User: How does this antibody Fv sit on its target, a pyridoxamine 5'-phosphate oxidase family protein from Nocardia sp. BMG51109?

Target: MTSRLSVSHLLPPDEALRRLATVRFGRLVYSRRALLAVHPVDHLVDDGVIVVHTDPATLTLTGHRQVVAYEADSIDNDTRVGWHVTVEGVVEEVGEPDRLRWYQEVWHPAAVAGRLLRIHPEIVTGAEYRGPATIMTG

Starting design: VH: EVQLQESGAELVRPGTSVKMSCKAAGYSFTRYYIGWVKQRPGHGLEWIGDISPSKGKTNYNEKFKGKATLTADTSSSTAYMQLSSLTSEDSALYYCARRDDFDQYLYHYWGQGTLVTVSA VL: DIVMTQSPASLSASVGETVTITCRASENVSVFLTWYQQKQGKSPQLLVYNGNRLAEGVPSRFSGSGSGTQFSLKINSLQPEDFGSYYCQHGYNGPFTFGTGTKLEIK

Model: Heavy-chain Phe102 and Asp103 lie against the target strand at Leu44 to Asp46, with heavy-chain Arg31 and Lys55 on nearby target Trp102. The light chain covers the target helix bearing Glu15, Arg18 and Arg19. Numbering is sequential along each chain. No design here has been made or assayed; structures and binding effects are all predictions.

User: What does alanine in place of heavy-chain Asp103 do?

Model: Predicted affinity decreases sharply, and no reliable pose emerges. The aspartate lies against target Val45 and Asp46 and hydrogen-bonds to the backbone of Asp47 and Gly48. Alanine lacks its carboxylate, which apparently helps despite the neighbouring acids.

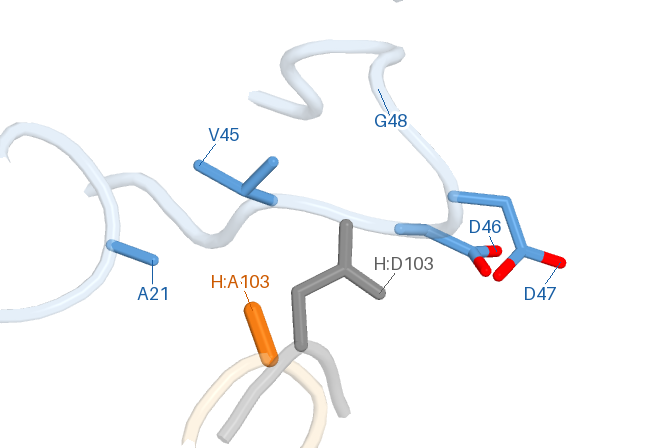
Alanine in place of heavy-chain Asp103 near target Val45 to Gly48, with the old side chain gray, the new orange and target residues blue. In every panel, a dashed line is a polar contact in that particular model; the text follows the consensus of the predictions, so the two can differ.

User: What about tyrosine in place of heavy-chain Ser54, with histidine in place of light-chain Asn93?

Model: The pair is predicted to improve binding and enters the parent sequence. Tyrosine rests on target Trp102, which serine only grazed, and heavy-chain Thr30 gains a hydrogen bond to it. Histidine brushes target Arg18, where asparagine had no lasting contact. Aromatic packing is a plausible cause, though neither substitution is isolated.

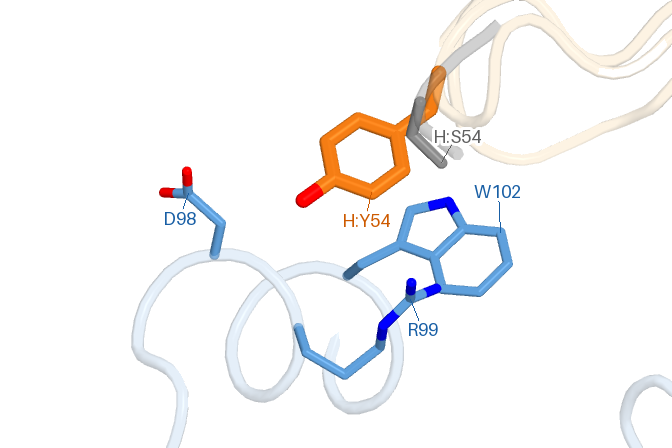
Tyrosine in place of heavy-chain Ser54, with target Arg99 and Trp102.

User: Next, histidine in place of heavy-chain Arg31 and glutamine in place of heavy-chain Asp101?

Model: This ranks higher, and both carry forward. Histidine keeps arginine's contacts with target Trp102, Glu105 and Val106. The aspartate's initial salt bridge to target Arg24 is already absent in the parent, while glutamine reaches target Trp102. Either substitution could be responsible.

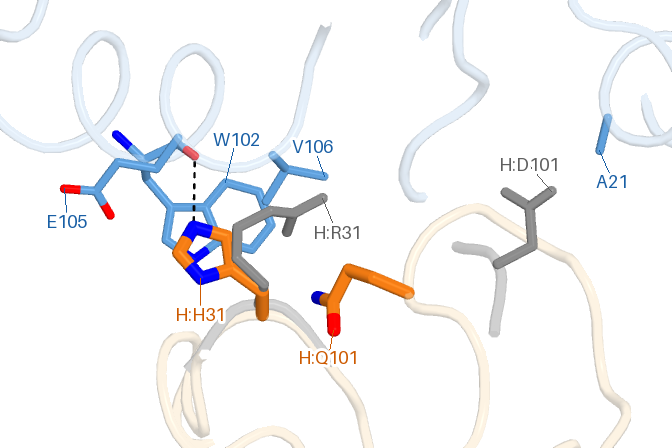
Histidine and glutamine in place of heavy-chain Arg31 and Asp101, with target Trp102, Glu105 and Val106.

User: And isoleucine in place of light-chain Ser30?

Model: It is a much poorer predicted binder. Serine hydrogen-bonds to target Glu15 and Arg19; isoleucine touches both but has no hydroxyl, probably a poor trade between charged residues. Several heavy-chain contacts with target Trp102 also disappear.

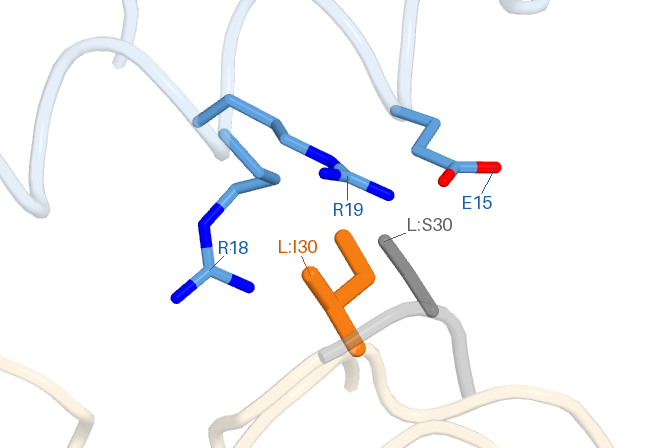
Isoleucine in place of light-chain Ser30, with target Glu15 and Arg19.

User: How about glycine in place of heavy-chain Tyr54, with arginine in place of light-chain Ser30?

Model: Predicted affinity decreases. Glycine gives up the ring's packing on target Arg99 and Trp102. Arginine forms a salt bridge with target Glu15 but loses serine's bond to Arg19. Both losses may contribute.

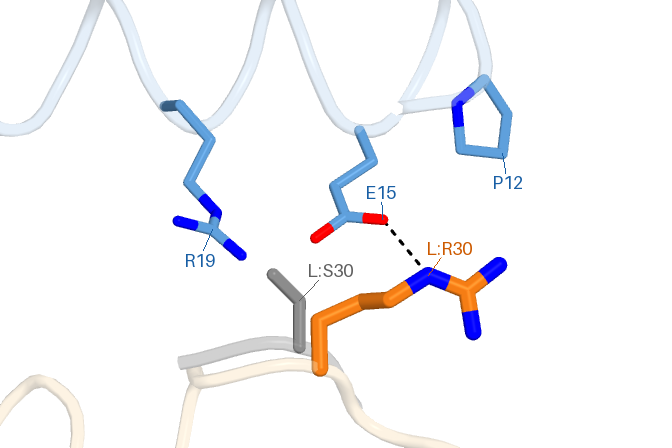
Arginine in place of light-chain Ser30, with target Glu15 and Arg19.

User: What of serine in place of heavy-chain Asp103 and leucine in place of light-chain Val31?

Model: Together they are predicted to impair binding. Leucine meets target Arg19 as valine does, but serine leaves the target strand and only skims Ala21. Heavy-chain Lys55 also loses its salt bridge to target Asp46. The serine seems the likelier cause.

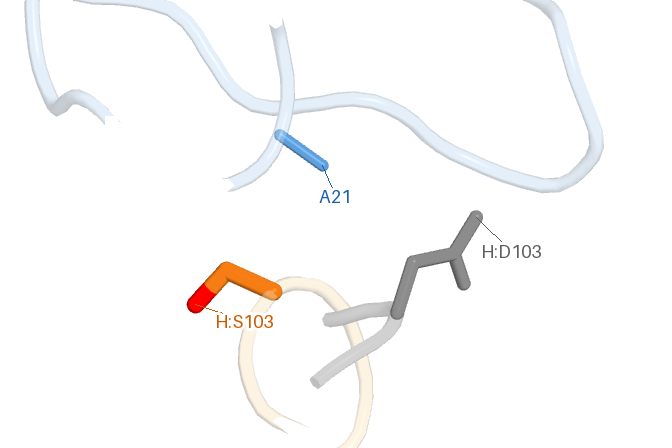
Serine in place of heavy-chain Asp103, with target Ala21 and the old binder overlaid on the new pose.

User: Suppose the heavy chain has glutamine in place of Phe102 and proline in place of Asp103?

Model: That ranks far lower, with no dependable pose. Phenylalanine contacts target Leu44, Asp46, Trp102, Tyr103 and Val106, a largely hydrophobic patch that presumably suits glutamine poorly. Proline removes both the carboxylate and a backbone NH, so the blame cannot be divided.

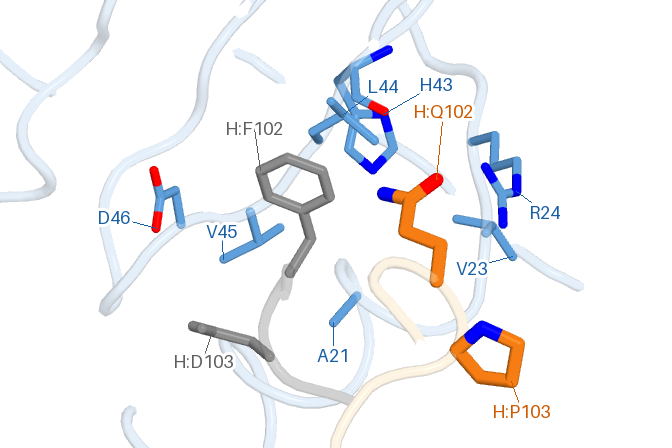
Glutamine and proline in place of heavy-chain Phe102 and Asp103, overlaid on the earlier pose near target Leu44 to Asp46.

User: What follows from glutamine in place of heavy-chain Tyr105 and tyrosine in place of light-chain Asn28?

Model: Predicted affinity decreases greatly. The new tyrosine keeps asparagine's hydrogen bond to target Glu15 and adds contact with His9. Glutamine, however, loses the old ring's packing on target Arg18, and heavy-chain Asp103 parts from target Asp46. These losses may outweigh the gain.

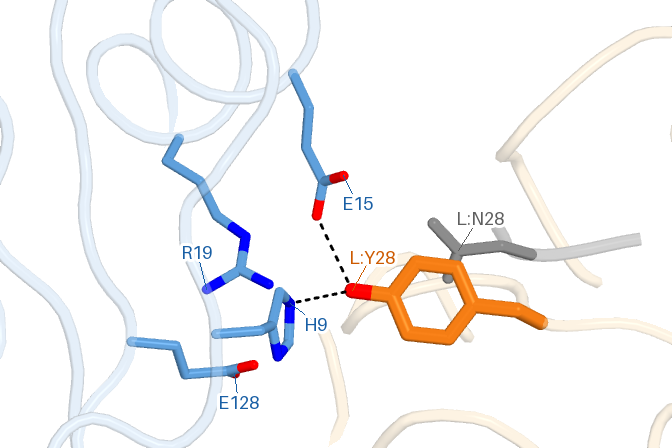
Tyrosine in place of light-chain Asn28, with target His9 and Glu15.

User: And aspartate in place of light-chain Gly91?

Model: It is predicted to impair binding severely, leaving the pose uncertain. Glycine's backbone hydrogen-bonds to target Arg18. An acid might seem a natural partner for arginine, but there may be no room for its side chain.

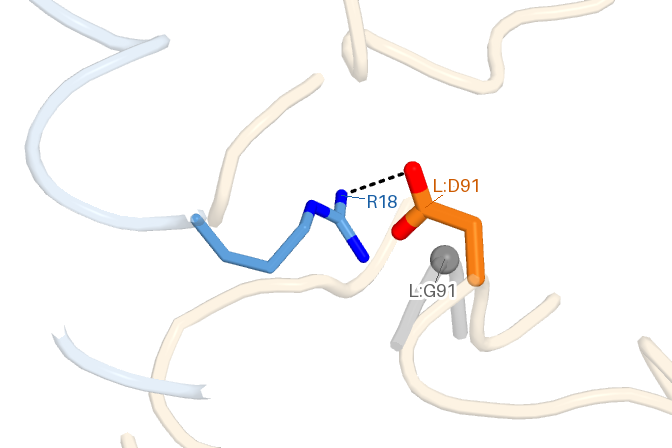
Aspartate in place of light-chain Gly91, with target Arg18.

User: How does proline in place of heavy-chain Gln104 fare?

Model: It ranks far lower and finds no convincing pose. Glutamine lies on target Ala21 and hydrogen-bonds to its backbone. Proline cannot donate that bond and may distort the loop carrying heavy-chain Phe102 and Asp103.

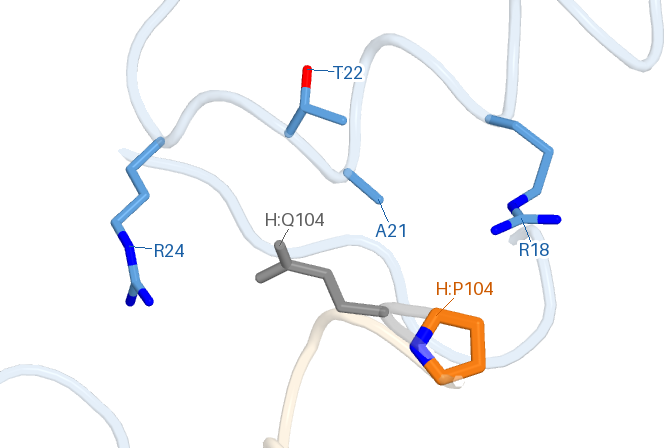
Proline in place of heavy-chain Gln104, overlaid on the earlier pose near target Ala21.

User: What about tryptophan in place of both heavy-chain Tyr54 and light-chain Val31?

Model: The result is a far poorer predicted binder whose placement is unresolved. Tyrosine fits against target Arg99 and Trp102, and valine against Arg19. The larger rings might crowd either site.

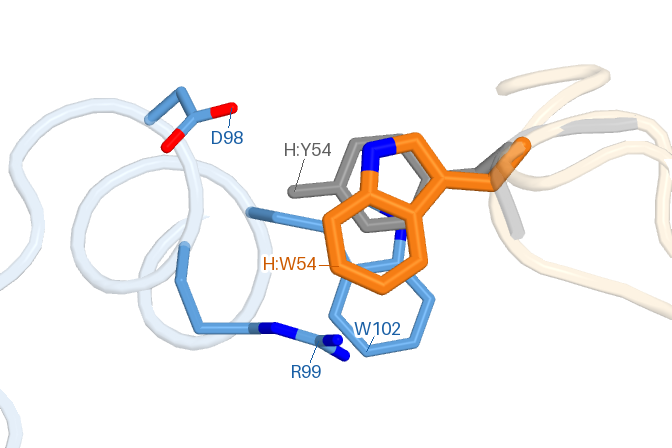
Tryptophan in place of heavy-chain Tyr54, overlaid on the earlier pose near target Arg99 and Trp102.

User: And tyrosine in place of light-chain Ser30?

Model: Predicted affinity decreases steeply, without a trustworthy pose. Tyrosine has a hydroxyl, but probably holds it too far out to copy serine's bonds to target Glu15 and Arg19. Like isoleucine and arginine, it may be too large.

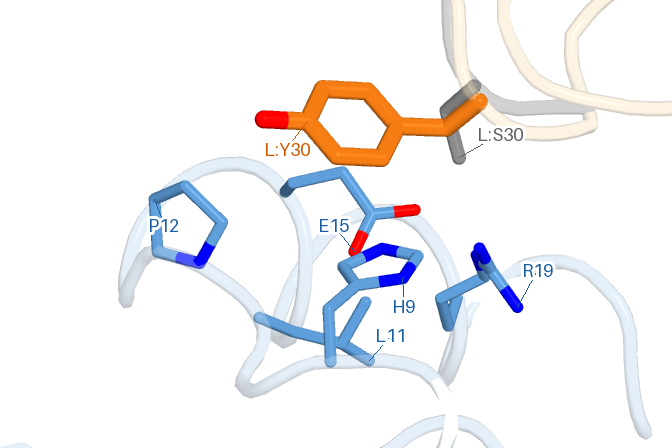
Tyrosine in place of light-chain Ser30, with target Glu15 and Arg19.

User: Next, lysine in place of light-chain Arg53 and glutamine in place of light-chain Tyr92?

Model: This ranks much lower, and the pose is unreliable. The arginine has no persistent target contact, whereas the tyrosine rests on target Glu15 and bonds to Arg18 through its own backbone. Losing the ring is the likelier explanation, though unproven.

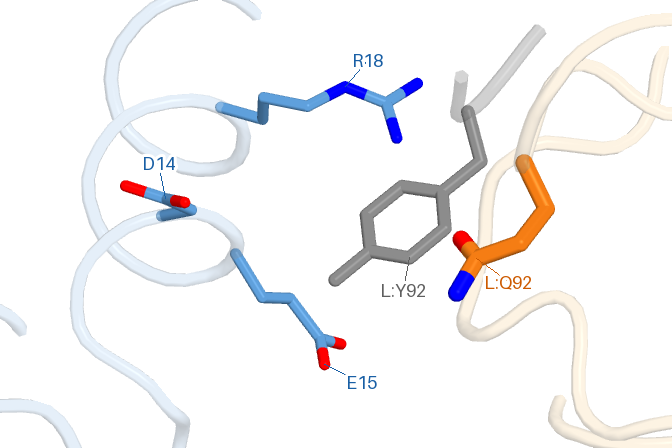
Glutamine in place of light-chain Tyr92, with target Glu15 and Arg18.

User: What does isoleucine in place of light-chain Val31 do?

Model: Predicted affinity increases, and it joins the parent sequence. Both residues sit against target Arg19, so the contacts do not explain the gain. The extra carbon may fit more snugly along the arginine's nonpolar stem.

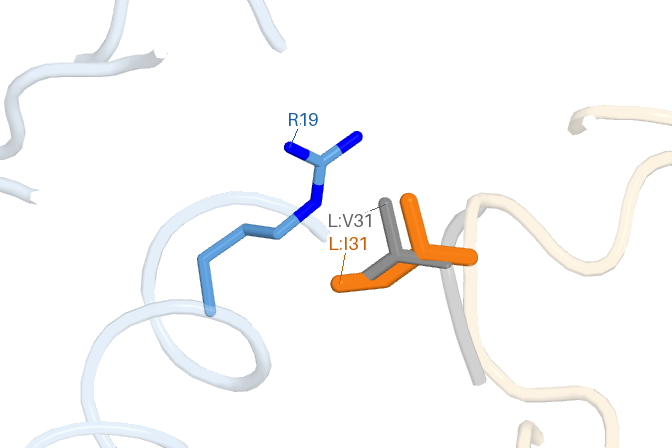
Isoleucine in place of light-chain Val31, with target Arg19.

User: How about proline in place of heavy-chain Asp100 and glycine in place of heavy-chain Asp103?

Model: They make a poorer predicted binder. Neither residue at 100 holds a target contact. Glycine trades the aspartate's hold on target Val45 to Gly48 for a backbone bond to Arg18, and heavy-chain Thr30 and His31 lose contacts with target Trp102. The loop probably shifts, through either substitution.

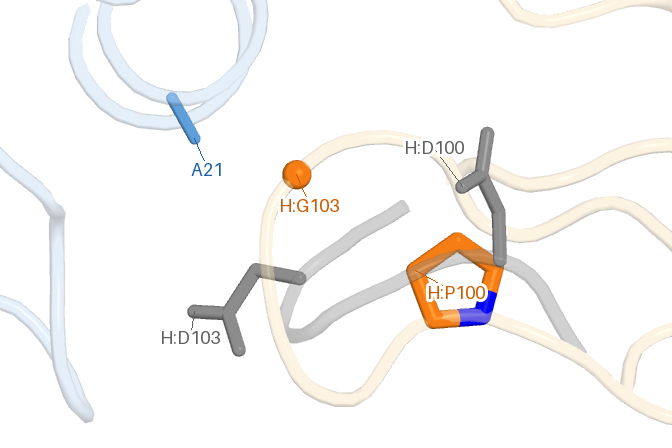
Proline and glycine in place of heavy-chain Asp100 and Asp103, with target Ala21 and the old binder overlaid on the new pose.

User: And tyrosine in place of heavy-chain Lys55, with aspartate in place of light-chain Gly91?

Model: The pair is predicted to impair binding greatly, with no credible pose. Tyrosine cannot make lysine's salt bridges to target Asp46 and Asp47. But the aspartate alone already ranks far lower, so tyrosine's effect is unknown.

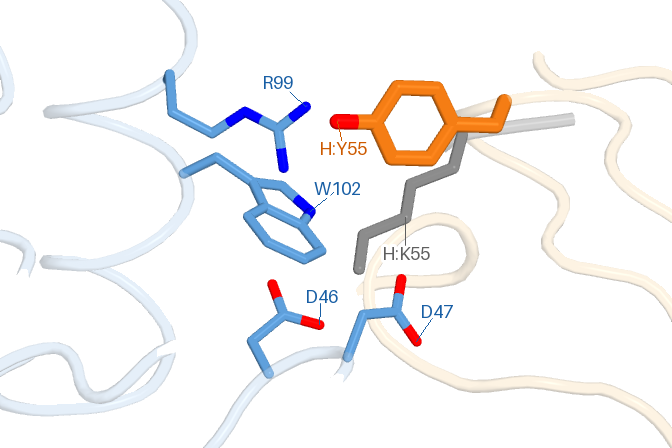
Tyrosine in place of heavy-chain Lys55, overlaid on the earlier pose near target Asp46 and Asp47.

User: Which design ranks highest overall?

Model: The one with heavy-chain His31, Tyr54 and Gln101, and light-chain Ile31 and His93. It is a far better predicted binder than the start, with a moderately confident interface in which Gln101 and His93 hold no steady contact.

Final design: VH: EVQLQESGAELVRPGTSVKMSCKAAGYSFTHYYIGWVKQRPGHGLEWIGDISPYKGKTNYNEKFKGKATLTADTSSSTAYMQLSSLTSEDSALYYCARRDQFDQYLYHYWGQGTLVTVSA VL: DIVMTQSPASLSASVGETVTITCRASENVSIFLTWYQQKQGKSPQLLVYNGNRLAEGVPSRFSGSGSGTQFSLKINSLQPEDFGSYYCQHGYHGPFTFGTGTKLEIK

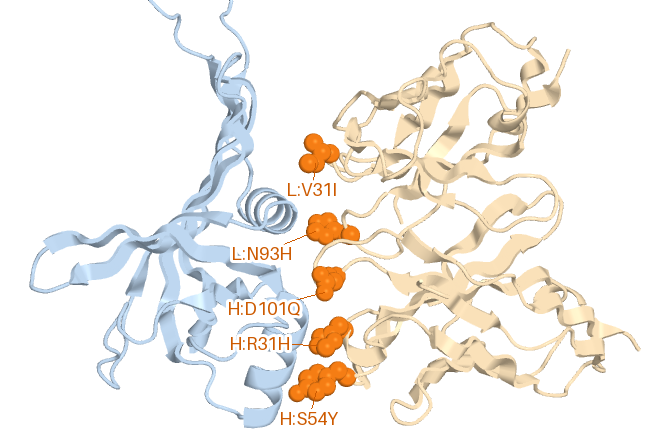
The final complex, with the target pale blue, the binder pale orange and changed side chains as orange spheres.

User: What does this target want from a binder?

Model: In the heavy chain, the predictions favor phenylalanine at 102 on the hydrophobic patch, aspartate at 103 against the target backbone and glutamine at 104 on target Ala21. With support only from paired trials, they also favor His31 and Tyr54 around target Trp102, and Tyr105 on target Arg18. Heavy-chain Lys55 and Lys57 complement target Asp47 in the model.

In the light chain, they favor a small hydrogen-bonding serine at 30, a branched hydrophobic isoleucine at 31, glycine at 91 and probably tyrosine at 92, with Phe32 also covering the charged target helix. They disfavor bulk at light-chain 30, an acid at light-chain 91, removal of heavy-chain Asp103, and proline in that loop.